The target is a bacterial DNA-binding protein, or possibly a single domain of one. Its site centres on a largely nonpolar patch, where the loop L15, P16 and P17 runs into the strand V18, V19 and A20. On one side lies a helix carrying R26 and L27, and on the other are strand residues F51, L53, K56 and E60.

Target sequence: MSIPESVFTRLSAELPPVVARAAVPRLLGGLISAGTLANEDSAGTGPAGRFYLGKKAAYEREALVAWLRDRLSASKKAKPGRREAA

The starting design, a minibinder of 94 residues: MDPFSGLSGSVSELARRVARRLYRRFSAVDGRLAELFVEFMRRHAPAFSAALDPDDESHNEGLVFLGFALITLRVRPEFAGPFRIVLEDMRRRS

Structure prediction before any mutation:
């Protein structure tokens, strides 16, 4: 079972150009928590190009969506931890 | 006249308030950039309405500012200076 590409196309169309980490759970219907993103960023496996607005992390929309695509594909293939080599 | 009176009814008052504050900042620096900002908000304000934090308006201004800068500078890099001036003003006031 695979996630249809149209889901990621819809996310790209409906997300604002910049997304605060804290808003991600609300915008994605709870698929990914802010804590998960923080852990992934700490491990070096989060969305590319993370930056800060003051003390709060944020992502470009396209980087967040690309990361989701890779994460959901990788999680489906195998069931090791969510992190790879770091 | 309120340049944001034509925004979709789905756009939150929070997003409208952020838009008005940023419009004032852009207008003080470059009127052409301010008009581009109005068009940007016409397209993206609904998406921002769901994404803003009602408890942190400076954060919200930063999100909208950067979204506008990212989209605009890809096509119109000549506005980099005006964006930098506005950003410095926003940081000074925080």
């Amino acid at each position: 079972m695979s996630i249809p590409e149209s889901v990621f196309t819809r996310l790209s169309a409906e997300l604002p150009p910049v997304v605060a980490r804290a808003a991600v759970p609300r915008l994605l219907g709870g698929l990914i928590s802010a804590g998960t993103l923080a852990n992934e960023d700490s491990a070096g496996t989060g969305p590319a190009g993370r930056f800060y607005l003051g003390k709060k992390a944020a992502y470009e929309r396209e980087a967040l969506v690309a990361w989701l695509r890779d994460r959901l594909s990788a999680s489906k293939k195998a069931k090791p931890g969510r992190r790879e080599a770091a | 006249m309120d340049p944001f009176s034509g925004l979709s009814g789905s756009v939150s008052e929070l997003a409208r308030r952020v838009a008005r504050r940023l419009y004032r900042r852009f207008s003080a620096v470059d009127g052409r950039l301010a008009e581009l900002f109005v068009e940007f908000m016409r397209r993206h304000a609904p998406a921002f309405s769901a994404a803003l934090d009602p408890d942190d308006e400076s954060h919200n201004e930063g999100l909208v500012f950067l979204g506008f800068a990212l989209i605009t500078l890809r096509v119109r890099p000549e506005f980099a200076g005006p964006f930098r001036i506005v950003l410095e003003d926003m940081r000074r006031r925080s």

The binder's second helix lays F40, H44, A47, F48 and A51 over the target's two prolines, and its third sets H59, L63, L66 and L70 along the strands, with I71 reaching target P17. Between the helices, binder D53 and D56 form salt bridges with target K56. All structures and changes in binding described here are computed, not measured, and reflect how a predictive model rates each variant's interface.

The first step makes the substitutions D56L/L63R, and the modelled interface deteriorates. Binder D56 had paired with target K56, while L63 lay against target V18, A20 and L53. The variant cannot be placed reliably, so its new contacts are unknown, but losing a salt bridge and pushing a charge into a nonpolar patch are both plausible costs. The starting design remains the running best.

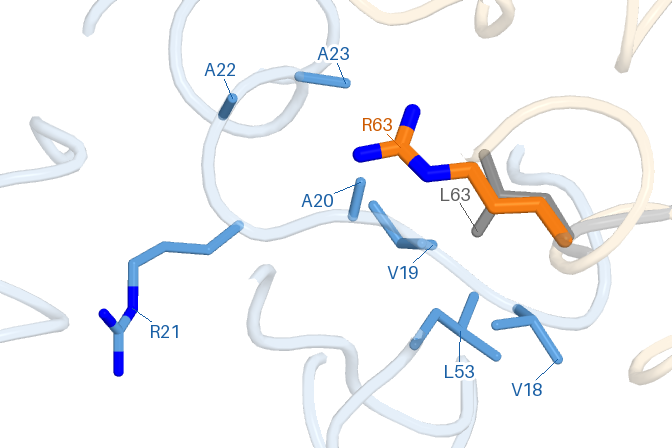
L63R, laid onto the starting pose near target V18, A20 and L53, with the old side chain gray, the new one orange and target residues blue. Here and below, any dashes link polar atoms that lie close in one sampled model; the text follows the consensus of the predictions, so the two can differ.

With A51Y/L70Y, computed binding goes down. Binder A51 had fitted against target P16 and L27, its backbone hydrogen-bonded to R26, and L70 had rested on target E60. No dependable binding arrangement emerges; either tyrosine may be too large for its place.

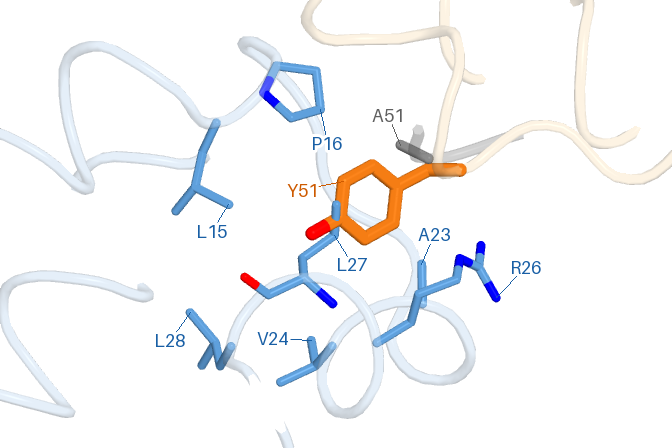
A51Y, superposed on the starting pose beside target P16, R26 and L27.

A50K/A51L is predicted to diminish binding. Both alanines had hydrogen-bonded to target R26 through their backbones, which a side-chain change need not disturb. The variant's position is uncertain, but leucine may crowd target P16 and L27 where a methyl group had sufficed.

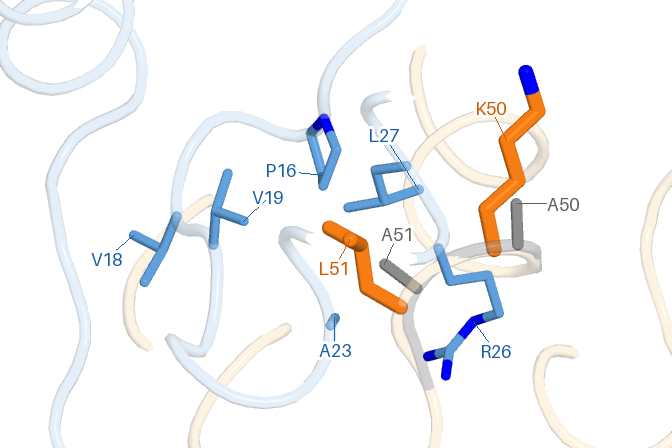
A50K and A51L, laid onto the starting pose near target P16, R26 and L27.

The predicted effect of E35A/H44D is negative. Binder E35 had no lasting contact with the target, whereas H44 leaned on target P17. Aspartate is a short, charged partner for a proline ring, which could explain why the model no longer settles on a complex, though E35A may contribute.

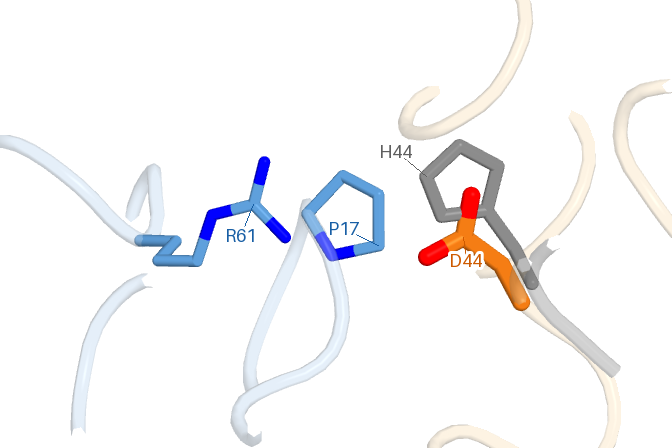
H44D, shown with target P17 and R61.

A51Y/I71Q is computed to be unfavorable, and the binder's placement is again unresolved. Besides bringing tyrosine back to position 51, it trades the isoleucine that touched target P17 for a polar amide. Both tested replacements for binder A51 are bulkier, so limited room is a reasonable inference, although neither is seen alone.

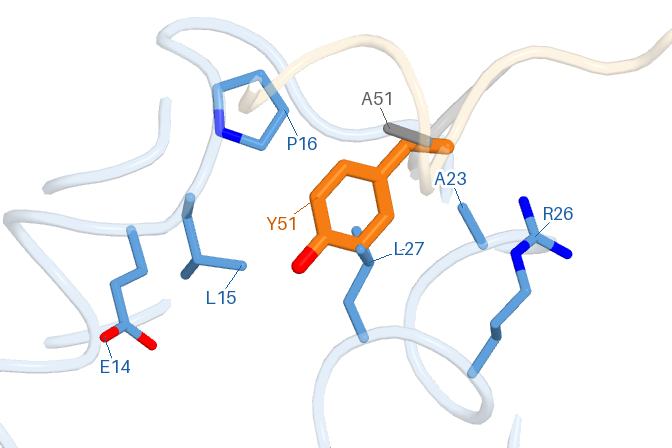
A51Y, overlaid on the starting pose near target L15, P16, R26 and L27.

For L52K/L63A, computed binding goes down. Binder L52 had only grazed target R26, and lysine would put a like charge near it. Alanine is probably too short to cover target V18, A20 and L53 as L63 did, but there is no trustworthy complex in which to check this.

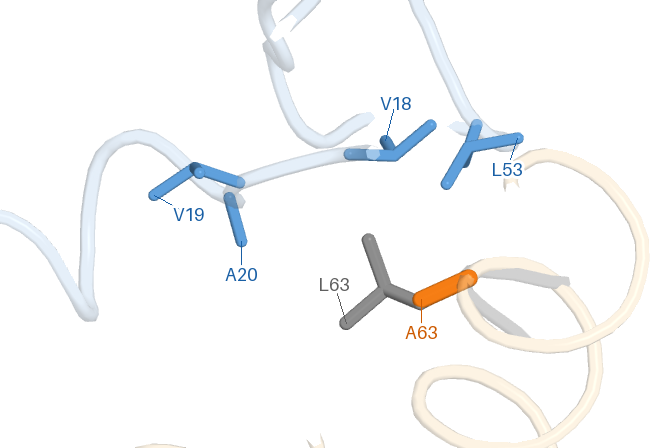
L63A, laid onto the starting pose facing target V18, A20 and L53.

The modelled interface deteriorates with M41L/R42E, leaving the binding geometry undefined. Neither position in the binder's second helix had a steady target contact, so the contacts do not explain the loss.

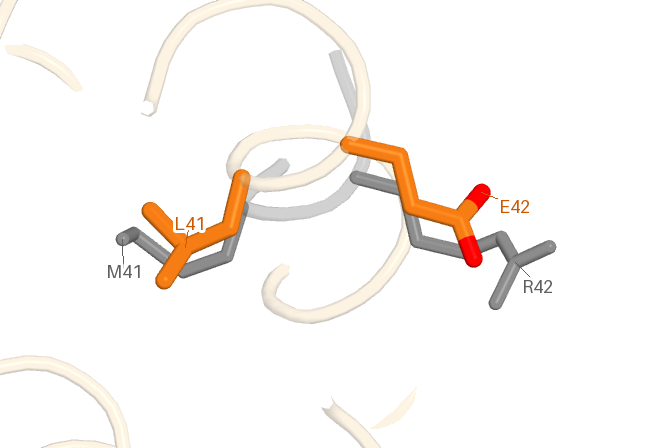
M41L and R42E, with no target residue close enough to be drawn.

Next comes L52Y/G67V, whose predicted effect is negative. Binder L52 had been at the fringe of target R26, and G67 had just brushed target P17 and V18. The variant finds no clear seat on the target. Branched valine may overfill the gap above the glycine, or tyrosine may be poorly accommodated in the loop.

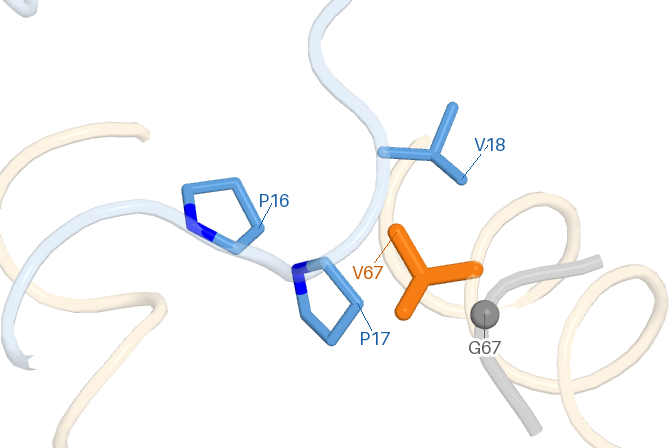
G67V, next to target P16, P17 and V18.

L52F/L70I is predicted to diminish binding. It puts another aromatic ring in the binder's loop near target R26 and moves the branch point of the side chain that lay on target E60. With no credible complex to inspect, the two effects cannot be separated, and the starting design is still the running best.

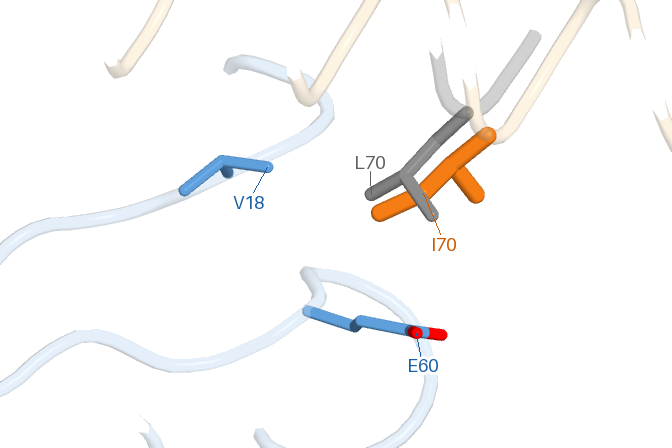
L70I, shown with target V18 and E60.

With A50R/L66V, the modelled interface improves greatly. Binder R50 keeps the backbone hydrogen bond to target R26 and adds a hydrogen bond to the backbone of target E14, a use well suited to arginine's reach and many donors. On the third helix, L66 had touched target F51 and L53, whereas V66 touches F51 and V18, and binder H59 now also meets target A20. The smaller side chain may let the helix settle closer, but either substitution could account for the gain. Both are carried into the new running best.

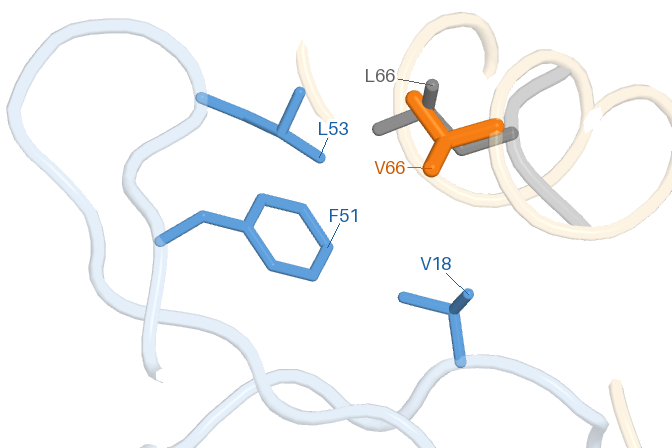
L66V, among target V18, F51 and L53.

H59L/G67A is predicted to boost binding substantially. Binder L59 retains the histidine's contacts with target L53 and K56, though not A20, and offers a fully nonpolar surface to the leucine and the lysine's hydrocarbon stem. Where G67 had scarcely reached target P17 and V18, A67 rests against both. A methyl group plausibly fills a gap too tight for valine, and alanine also favors a helix. The gain belongs to the pair and comes despite losing the salt bridge from binder D53 to target K56. This variant becomes the running best.

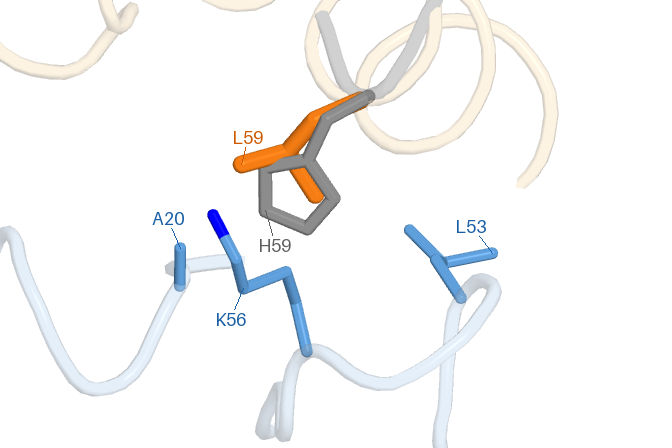
H59L, beside target A20, L53 and K56.

Added to that design, D30S/F65L is computed to be unfavorable. Neither position holds a steady target contact before or after. Elsewhere, binder L63 gains a contact with target V18 and binder R74 a salt bridge with target E62, so the contacts leave the decline unexplained.

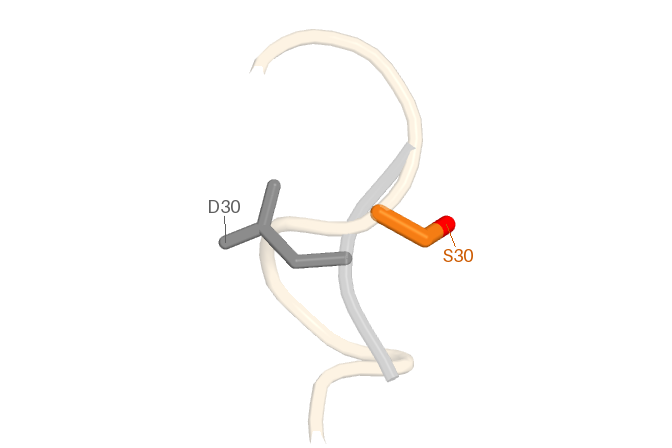
D30S, with no target residue near enough to be drawn.

Computed binding goes down sharply with F65L/L70F. Binder position 65 stays clear of the target. L70 had touched only target E60, while F70 also presses on V18 and F51. Broader contact need not mean a better fit, and the ring may be wedging the third helix out of its preferred position.

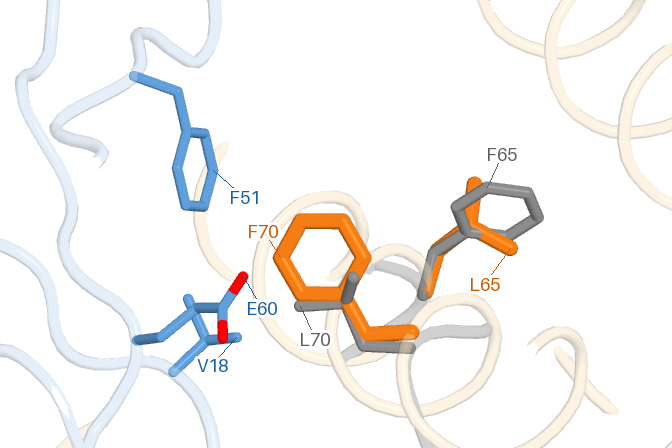
L70F and F65L, shown with target V18, F51 and E60.

The predicted effect of A47F/F48W is strongly negative. Binder A47 had nestled against target L15 and P16, and F48 against P16 and P17. The model can no longer position the binder with confidence, which suggests that the rigid proline loop cannot make room for one or both larger side chains.

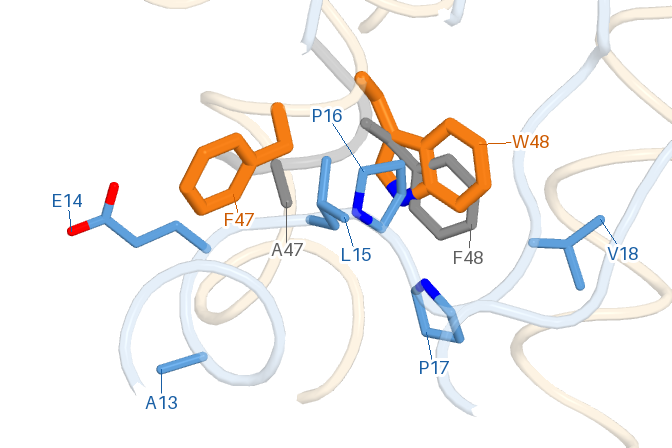
A47F and F48W, alongside target L15, P16 and P17.

With E13P/L70F, the modelled interface deteriorates markedly. Binder position 13 makes no steady target contact as either residue, although proline could disturb the first helix. F70 extends leucine's contact with target E60 to include V18, again perhaps at the cost of crowding.

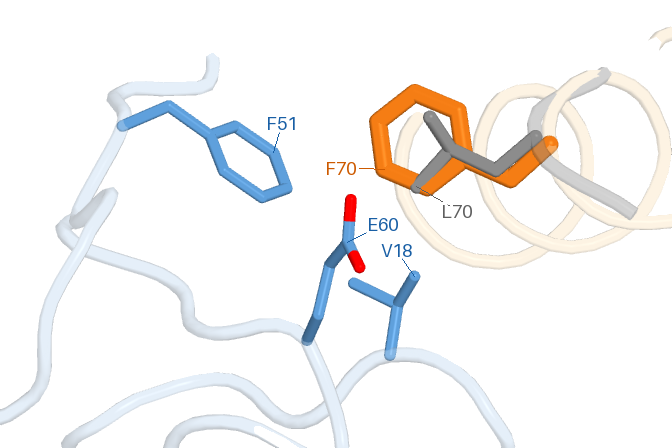
L70F, near target V18, F51 and E60.

S5A/L70F is likewise predicted to diminish binding greatly. Binder position 5 lies in a loop and has no steady target contact before or after, while F70 again reaches beyond target E60 to V18 and F51. Three large losses with three different companion substitutions point to the phenylalanine as the likely cause.

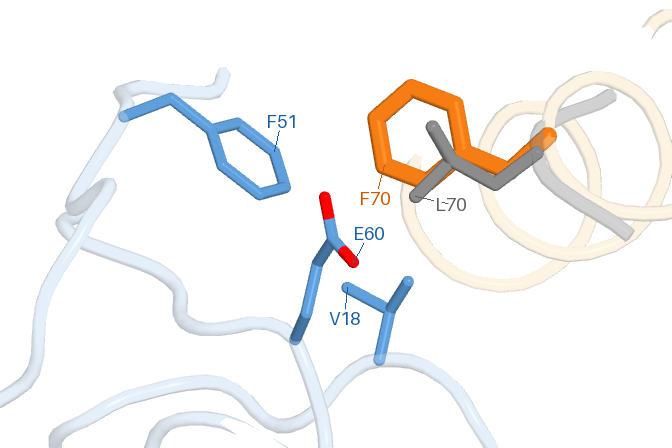
L70F, facing target V18, F51 and E60.

The best design overall carries A50R/H59L/L66V/G67A. Its predicted binding is far better than that of the start, and its interface is modelled with confidence.

Final sequence: MDPFSGLSGSVSELARRVARRLYRRFSAVDGRLAELFVEFMRRHAPAFSRALDPDDESLNEGLVFVAFALITLRVRPEFAGPFRIVLEDMRRRS

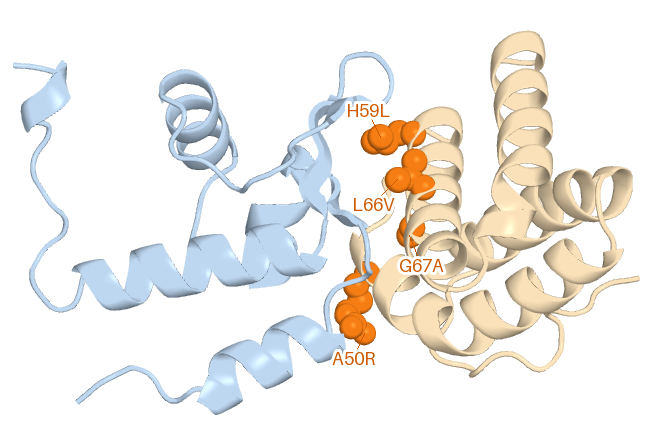
The whole final complex, with the target pale blue, the binder pale orange and the side chains that differ from the start as orange spheres.

The predictions favor a binder that fits closely around target P16, P17 and V18. On the binder's second helix, that means small side chains at 47 and 51, the rings of H44 and F48 against the prolines, and arginine at 50 reaching the backbone of target E14. On the third helix they favor aliphatic residues of matched size: L59 and L63 over target L53, V66 on F51, A67 and I71 at P17, and L70 on E60. Binder D56 supplies a salt bridge to target K56 at the edge.

The predictions argue against extra bulk at binder positions 47, 48 and 51, anything as large as valine at 67, and especially an aromatic ring at 70. They also discourage charged or polar replacements at 44, 63 and 71, shortening L63, and exchanging L52 for lysine or an aromatic residue. Because every substitution comes in a pair, these preferences are inferences, but together they favor snug nonpolar packing over sheer size, with polar anchors at the rim.